The target was phosphoserine phosphatase from Myxococcota.

Target sequence: MTASYFDVDGTLVSSNLMHTAVWYMANDINPLRSAKQLGRLLLRAPKLLVAELTDRRAFNELLFEAFRGTTEDRLHVLADEAFEWCMRANIYAGARDIVTRAKDLGHEVVFVSGALDFLLARLATELGADHYVGNRLEIHDGRATGKLLRPVVAGPNKSRLIANHARDHGHELAECFGYSDSYSDVPMLSVVGRPAVINPDPKLLRLARTYQWPIIELT

Starting binder sequence: SLKKLIKLAKKKLKKALKKAKKKVAKGEKLTKTEKSIVLVYLMAAILLLKFRNKDLKEKLIKKFKFMNKNFEEKFDEIEEIIEEIEEELQ

Predicted structure:
């Protein structure tokens, strides 16, 4: 049995995790809290940029700390709109075709992403994925604590999650496909036998050319 | 104040857009982070308008919905949005 493992942000959708954070912060019922949270996010943007480039796990943790205090009910009440505006509207035109081709090969299609799992679930339904692994907010007394449940789905943790999934489902990694746009996902791409890059960042593009990994451009 | 926060988002948006335009003018591709910074500031500026001018927010957020796709072709549209926000803040 064989699987195709897909990163999501920048690979299948053109948006990223910051869009989700802004959406939820801007849609707080309390105008003063909404403005305060957005203001903090705007001021943190340089630190987030540095973290995204240097430590994708830290980027995830720093970004989702902004959800501290948001109720679990609020997260789910807004989830359909958050999905529509932040992900569905930004699906690359060719993303459905790549997923369909993987399914036509008989592969299990798996999304492995730093996106929140309940939004990733909606994307999995939309594109026809069989499984997904996304970040989960820690909830205490009905409210997000600002922390992520472990493991944080980023960087080397993606390779471990993929290896575990392949083992548990009887997939041979040497036959599995992996897709990403980001140099931070080189661990994920390195554990599969058939990596490919989609709209790669400059560092990943250089690596893909060196190792002759397929380069796919989506719009 | 809310007006000051919208002005801050707009100021950061203009700065980020100027950098992005300069890079594209040199024939360079934007990184996803560079695109995301512009779009995050744009989205924040638009959504904060809901507390000042809900009708303008509804008009502008429709334009934003598809802004990520073909982002490098959208600079003029983003500048038009900035101008509408500037008019609202006068």

All structures and binding effects described here were predicted by computation, not measured.

The first design carried p.Thr31Glu/p.Tyr41Glu. In the starting binder, loop residue Thr31 rested on target Pro202, and Tyr41 in helix 2 lay against target Leu42 and Ala45. For this binder, the pair was predicted to hinder binding, so the start remained the incumbent. The variant could not be placed reliably on the target. A carboxylate facing nonpolar side chains is a plausible cause, but neither substitution was tried alone.

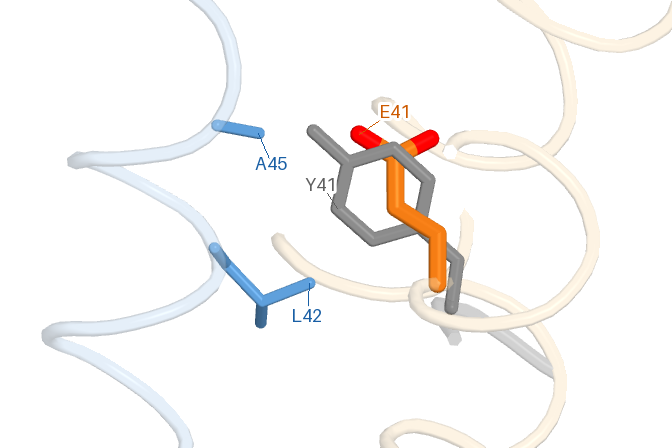
The p.Tyr41Glu site, with the old side chain gray, the new one orange, and target Leu42 and Ala45 blue. In every panel, a dashed line is a polar contact in that particular model; the discussion ignores those that don't recur across predictions.

Next, p.Asn68Phe replaced a binder loop residue that touched target Ser14. Its predicted effect was affinity-neutral, and it was set aside. The ring reached target Ser14, Ser15, His19 and Asn90, while binder Leu5 lost target Gly39. Covering such polar surface with a hydrophobic ring probably earned little.

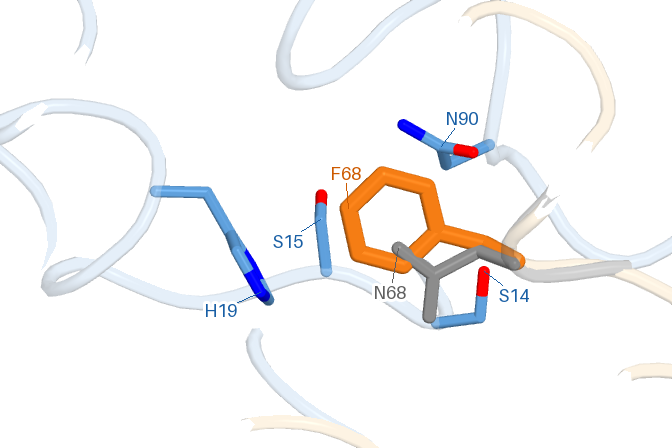
The p.Asn68Phe site with target Ser14, Ser15, His19 and Asn90.

In binder helix 2, p.Met43Gln changed a methionine lying against target His19, Val22 and Trp23. With it, the target was expected to be held far more tightly, and this design became the incumbent. Gln43 gave up Trp23, kept the other contacts, and hydrogen-bonded to both the backbone and side chain of His19. Elsewhere, binder Ile37 gained target Pro46, and binder Ser36 lost its hydrogen bond to target Asn16. The amide probably satisfied polar groups that methionine could only cover.

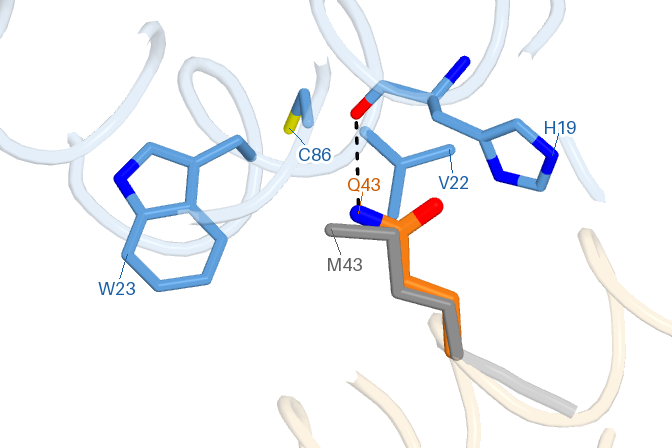
The p.Met43Gln site with target His19, Val22, Trp23 and Cys86.

On the same helix, p.Ile37Leu altered a residue touching target Pro46 and Leu49. For this binder, the substitution was predicted to help binding, and it was carried forward. Leu37 sat against target Ala45 and Leu49. Moving the branch point outward presumably fitted this nonpolar patch better, and leucine also tends to suit helices.

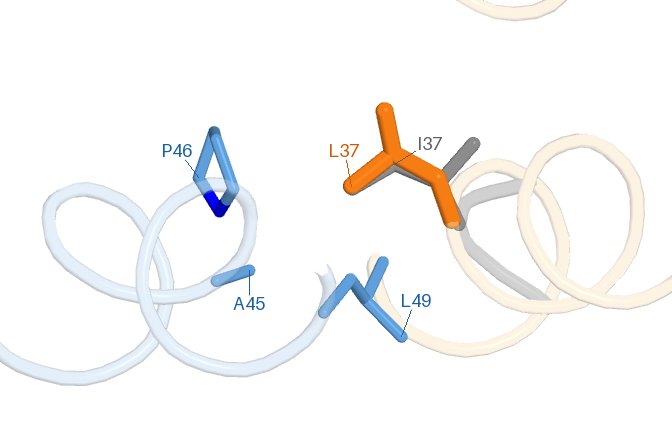
The p.Ile37Leu site with target Ala45, Pro46 and Leu49.

The substitution p.Ala44Ile enlarged a helix 2 residue that only grazed target Val22 and Leu42. It was computed to be affinity-enhancing and joined the incumbent. Ile44 nestled among target Val22, Leu38, Leu41 and Leu42, apparently filling a hydrophobic hollow that alanine had left open. Binder Lys12 also gained target Leu42, while binder Tyr41 lost target Ala45.

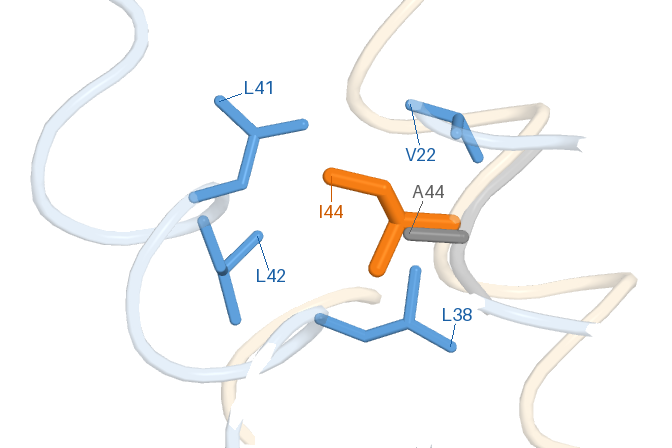
The p.Ala44Ile site with target Val22, Leu38, Leu41 and Leu42.

In binder helix 1, p.Leu5Ala/p.Leu8Val shortened Leu5, which touched target Ala35 and Gly39, and Leu8, which touched target Leu42. With both adopted, the modelled hold on the target was weaker, so the leucines stayed. Val8 still met Leu42, whereas Ala5 merely brushed it and left its former partners. Lost packing at position 5 seemed the likelier cause, though the effects were not separated.

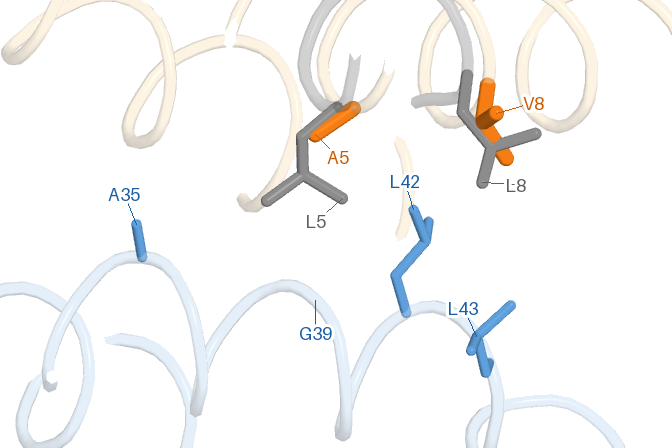
The p.Leu5Ala/p.Leu8Val sites with target Ala35, Gly39, Leu42 and Leu43.

Then p.Phe51Ile replaced a helix 2 ring resting on target Pro31 and Ser34. For this binder, it was predicted to hinder binding severely, and Phe51 was retained. Ile51 only skimmed target Pro31, Ser34 and Leu38. Binder Lys32 lost its hydrogen bond to the target Asn199 backbone and neared the like charge of target Arg56. Binder Gln43 lost its bond to the target His19 side chain, and binder Ile44 lost target Leu38. Such widespread changes suggested that the ring helped seat the whole helix.

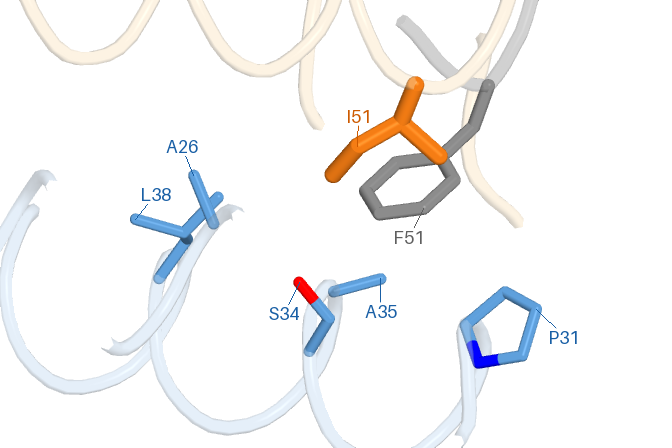
The p.Phe51Ile site with target Pro31, Ser34, Ala35 and Leu38.

In binder helix 3, p.Lys65Tyr exchanged a lysine that formed a salt bridge with target Glu84 and lay along target Trp85 and Ala89. The prediction was affinity-neutral, leaving the incumbent unchanged. Tyr65 touched only Trp85, which binder Ile61 no longer reached. Either the salt bridge was worth little or aromatic packing compensated.

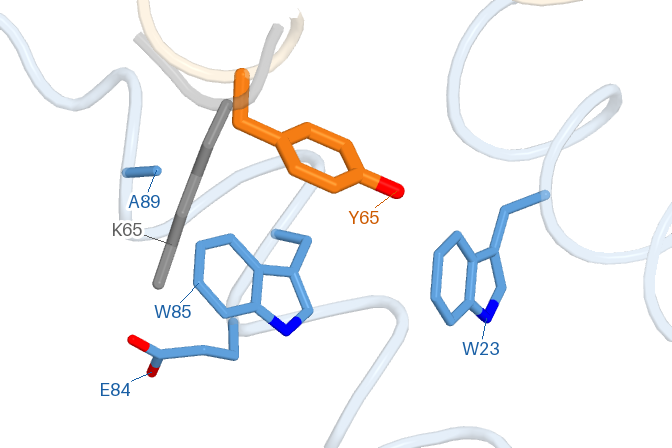
The p.Lys65Tyr site with target Trp23, Glu84, Trp85 and Ala89.

The design p.Lys32Arg/p.Lys50Leu changed both ends of helix 2. Lys32 had formed a salt bridge with target Asp181 and a hydrogen bond to the target Asn199 backbone; Lys50 had hydrogen-bonded to the target's Asn27 and Ala26 backbone. With this pair, the target was expected to be held about equally tightly, and the lysines stayed. Arg32 lay against target Asp9 and Gly10 and bonded to the backbone of target Ser14 and Ser15, while Leu50 scarcely reached Ala26. Binder Ser36 regained its bond to target Asn16. Gains may have offset losses.

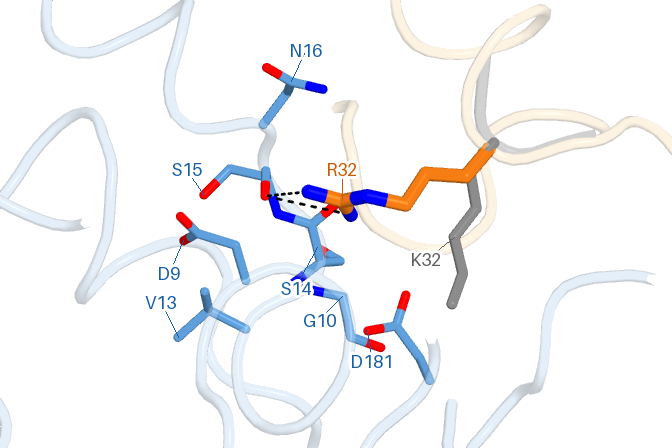
The p.Lys32Arg site with target Asp9, Gly10, Ser14, Ser15 and Asp181.

Next, p.Ile44Val trimmed the binder side chain lodged among target Val22, Leu38, Leu41 and Leu42. For this binder, it was modelled as binding-neutral, and isoleucine remained. Val44 kept all those partners except Leu41, suggesting that a branched residue larger than alanine sufficed.

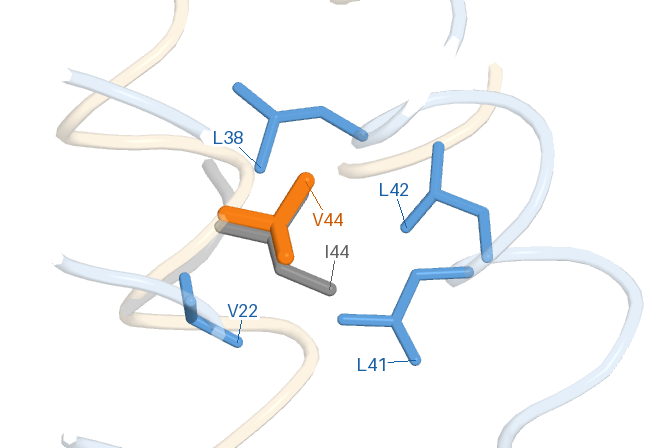
The p.Ile44Val site with target Val22, Leu38, Leu41 and Leu42.

In helix 1, p.Leu5Phe put a ring where leucine met target Ala35 and Gly39. Its computed effect was affinity-reducing, and it was dropped. Phe5 kept only Gly39, while binder Phe51 picked up Ala35. The rigid ring may have fitted this shallow stretch of target helix less comfortably than leucine.

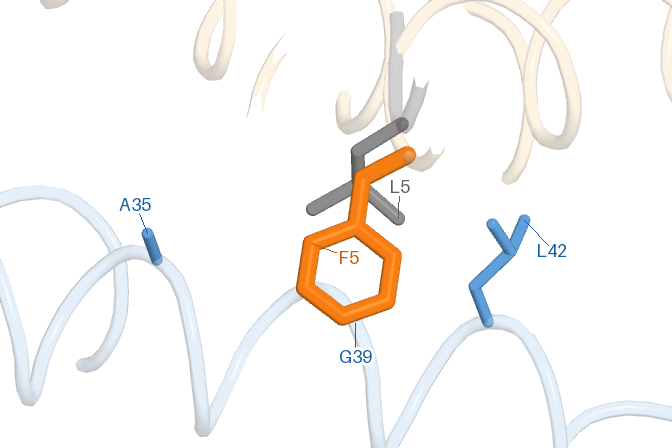
The p.Leu5Phe site with target Ala35, Gly39 and Leu42.

The design p.Gln43Met/p.Lys65Asn replaced the glutamine that bonded to target His19 and touched target Val22, along with the lysine beside target Glu84, Trp85 and Ala89. With both changes, the target was predicted to be held more weakly, so the incumbent stood. Met43 touched target His19, Val22 and Trp23 without hydrogen bonds, Asn65 kept only Trp85, and binder Ser36 again bonded to target Asn16. Since position 43 had mattered alone and position 65 had tolerated tyrosine, losing glutamine was the likelier cause.

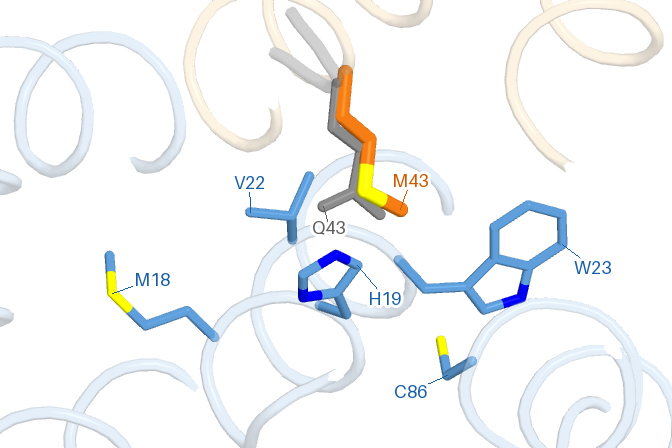
The p.Gln43Met site with target Met18, His19, Val22 and Trp23.

In helix 3, p.Phe64Asn removed a ring in glancing contact with target His19. For this binder, the change was predicted to be binding-neutral and was not kept. Asn64 found no consistent partner; binder Ser36 bonded to target Asn16, and binder Ile44 lost target Leu38. The ring was probably peripheral to the interface.

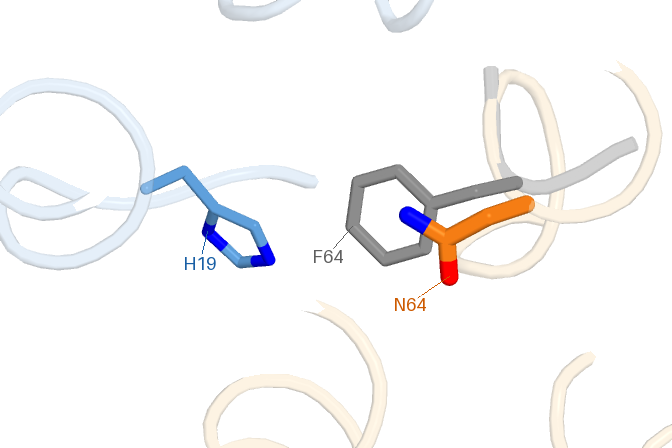
The p.Phe64Asn site with target His19.

Then p.Val40Thr/p.Leu47Asn added polarity to helix 2, where Val40 touched target Met18 and Leu47 touched target Trp23 and Ala26. The pair was computed to be affinity-enhancing, and this design became the incumbent. Thr40 kept Met18, and Asn47 kept only Ala26. Binder Ser36 regained its bond to target Asn16, and binder Phe51 traded target Ser34 for Ala35, which binder Leu5 released. Binder Gln43 lost its bond to the target His19 side chain but retained the backbone one. These contacts did not clearly explain the gain, and neither substitution could be credited alone.

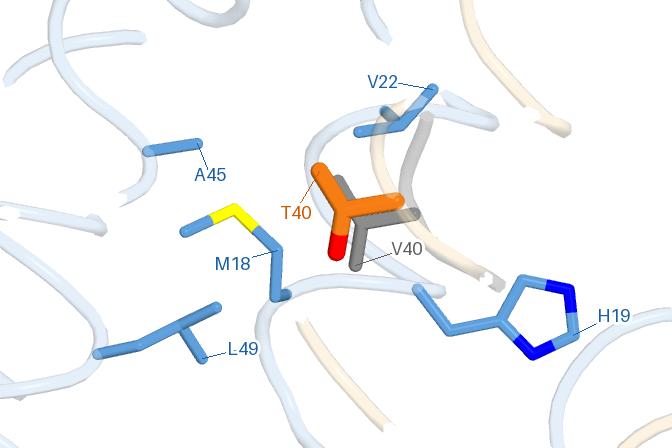
The p.Val40Thr site with target Met18, His19, Val22, Ala45 and Leu49.

The substitution p.Lys69Val altered a binder loop residue that touched target Asn90 and hydrogen-bonded to the target Ile91 backbone. With valine, the expected hold on the target was about the same, and lysine stayed. Val69 made no lasting contact, binder Leu48 lost target Ala35, and binder Asn68 lost target Ser15. The lysine's contacts presumably added little.

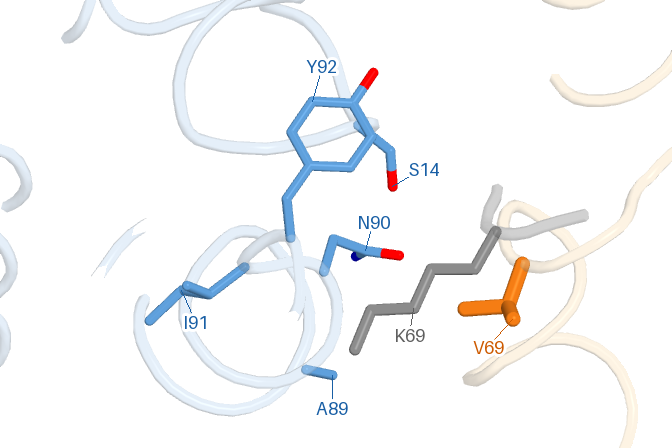
The p.Lys69Val site with target Ser14, Asn90, Ile91 and Tyr92.

In helix 3, p.Phe66Tyr added a hydroxyl to a ring resting on target Ala89. For this binder, it was computed to be binding-neutral and was not adopted. Tyr66 had no persistent target partner, and binder Leu48 lost target Ala35, suggesting that neither contact was essential.

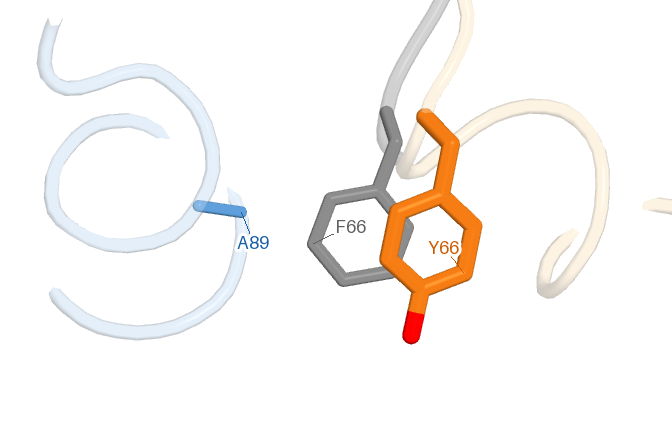
The p.Phe66Tyr site with target Ala89.

Also in helix 3, p.Ile61Leu changed a residue lying against target Trp85. Its predicted effect was affinity-neutral, so isoleucine remained. Leu61 still met Trp85, although binder Leu48 again lost target Ala35. The broad indole apparently accepted either isomer.

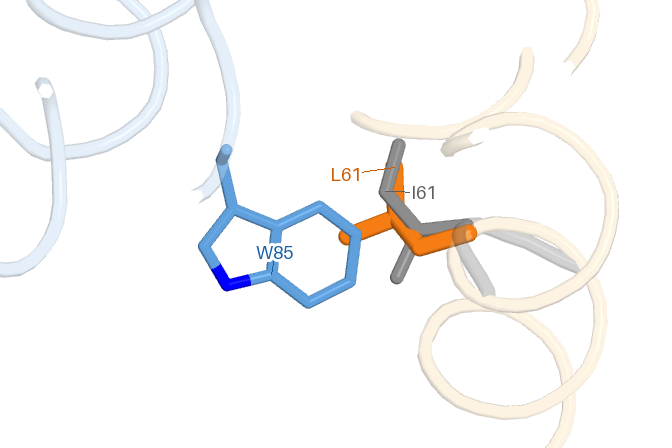
The p.Ile61Leu site with target Trp85.

The best design overall carried p.Ile37Leu/p.Val40Thr/p.Met43Gln/p.Ala44Ile/p.Leu47Asn. It was predicted to bind far better than the start, with a confidently modelled interface.

Final binder sequence: SLKKLIKLAKKKLKKALKKAKKKVAKGEKLTKTEKSLVLTYLQIAINLLKFRNKDLKEKLIKKFKFMNKNFEEKFDEIEEIIEEIEEELQ

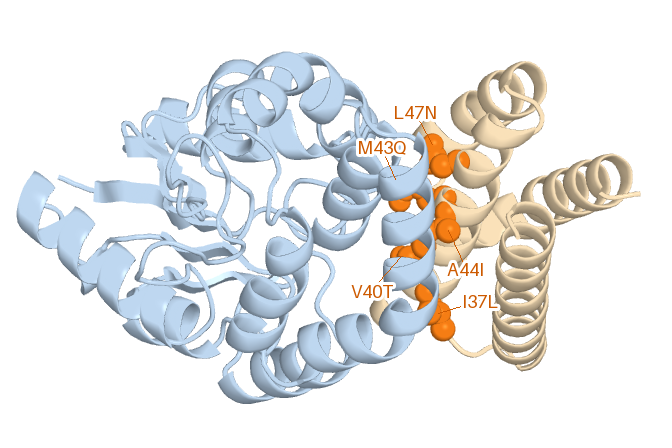
The whole final complex, with the target pale blue, the binder pale orange, and side chains that differ from the start as orange spheres.

The predictions favored a binder whose helix 2 carried the interface. They preferred glutamine at 43, bonded to the target His19 backbone; leucine at 37, against target Ala45 and Leu49; isoleucine or valine at 44, among target Val22, Leu38 and Leu42; and phenylalanine at 51, on target Pro31. Threonine at 40 and asparagine at 47 were favored as a pair, as was keeping the helix 1 leucines. Binder positions 61, 64, 65, 66, 68 and 69 tolerated the single substitutions tried without gaining from them, even when contacts multiplied. The predictions argued most strongly against methionine at 43 and isoleucine at 51, and also against alanine at 44, phenylalanine at 5, shortening 5 and 8 together, and paired glutamates at 31 and 41.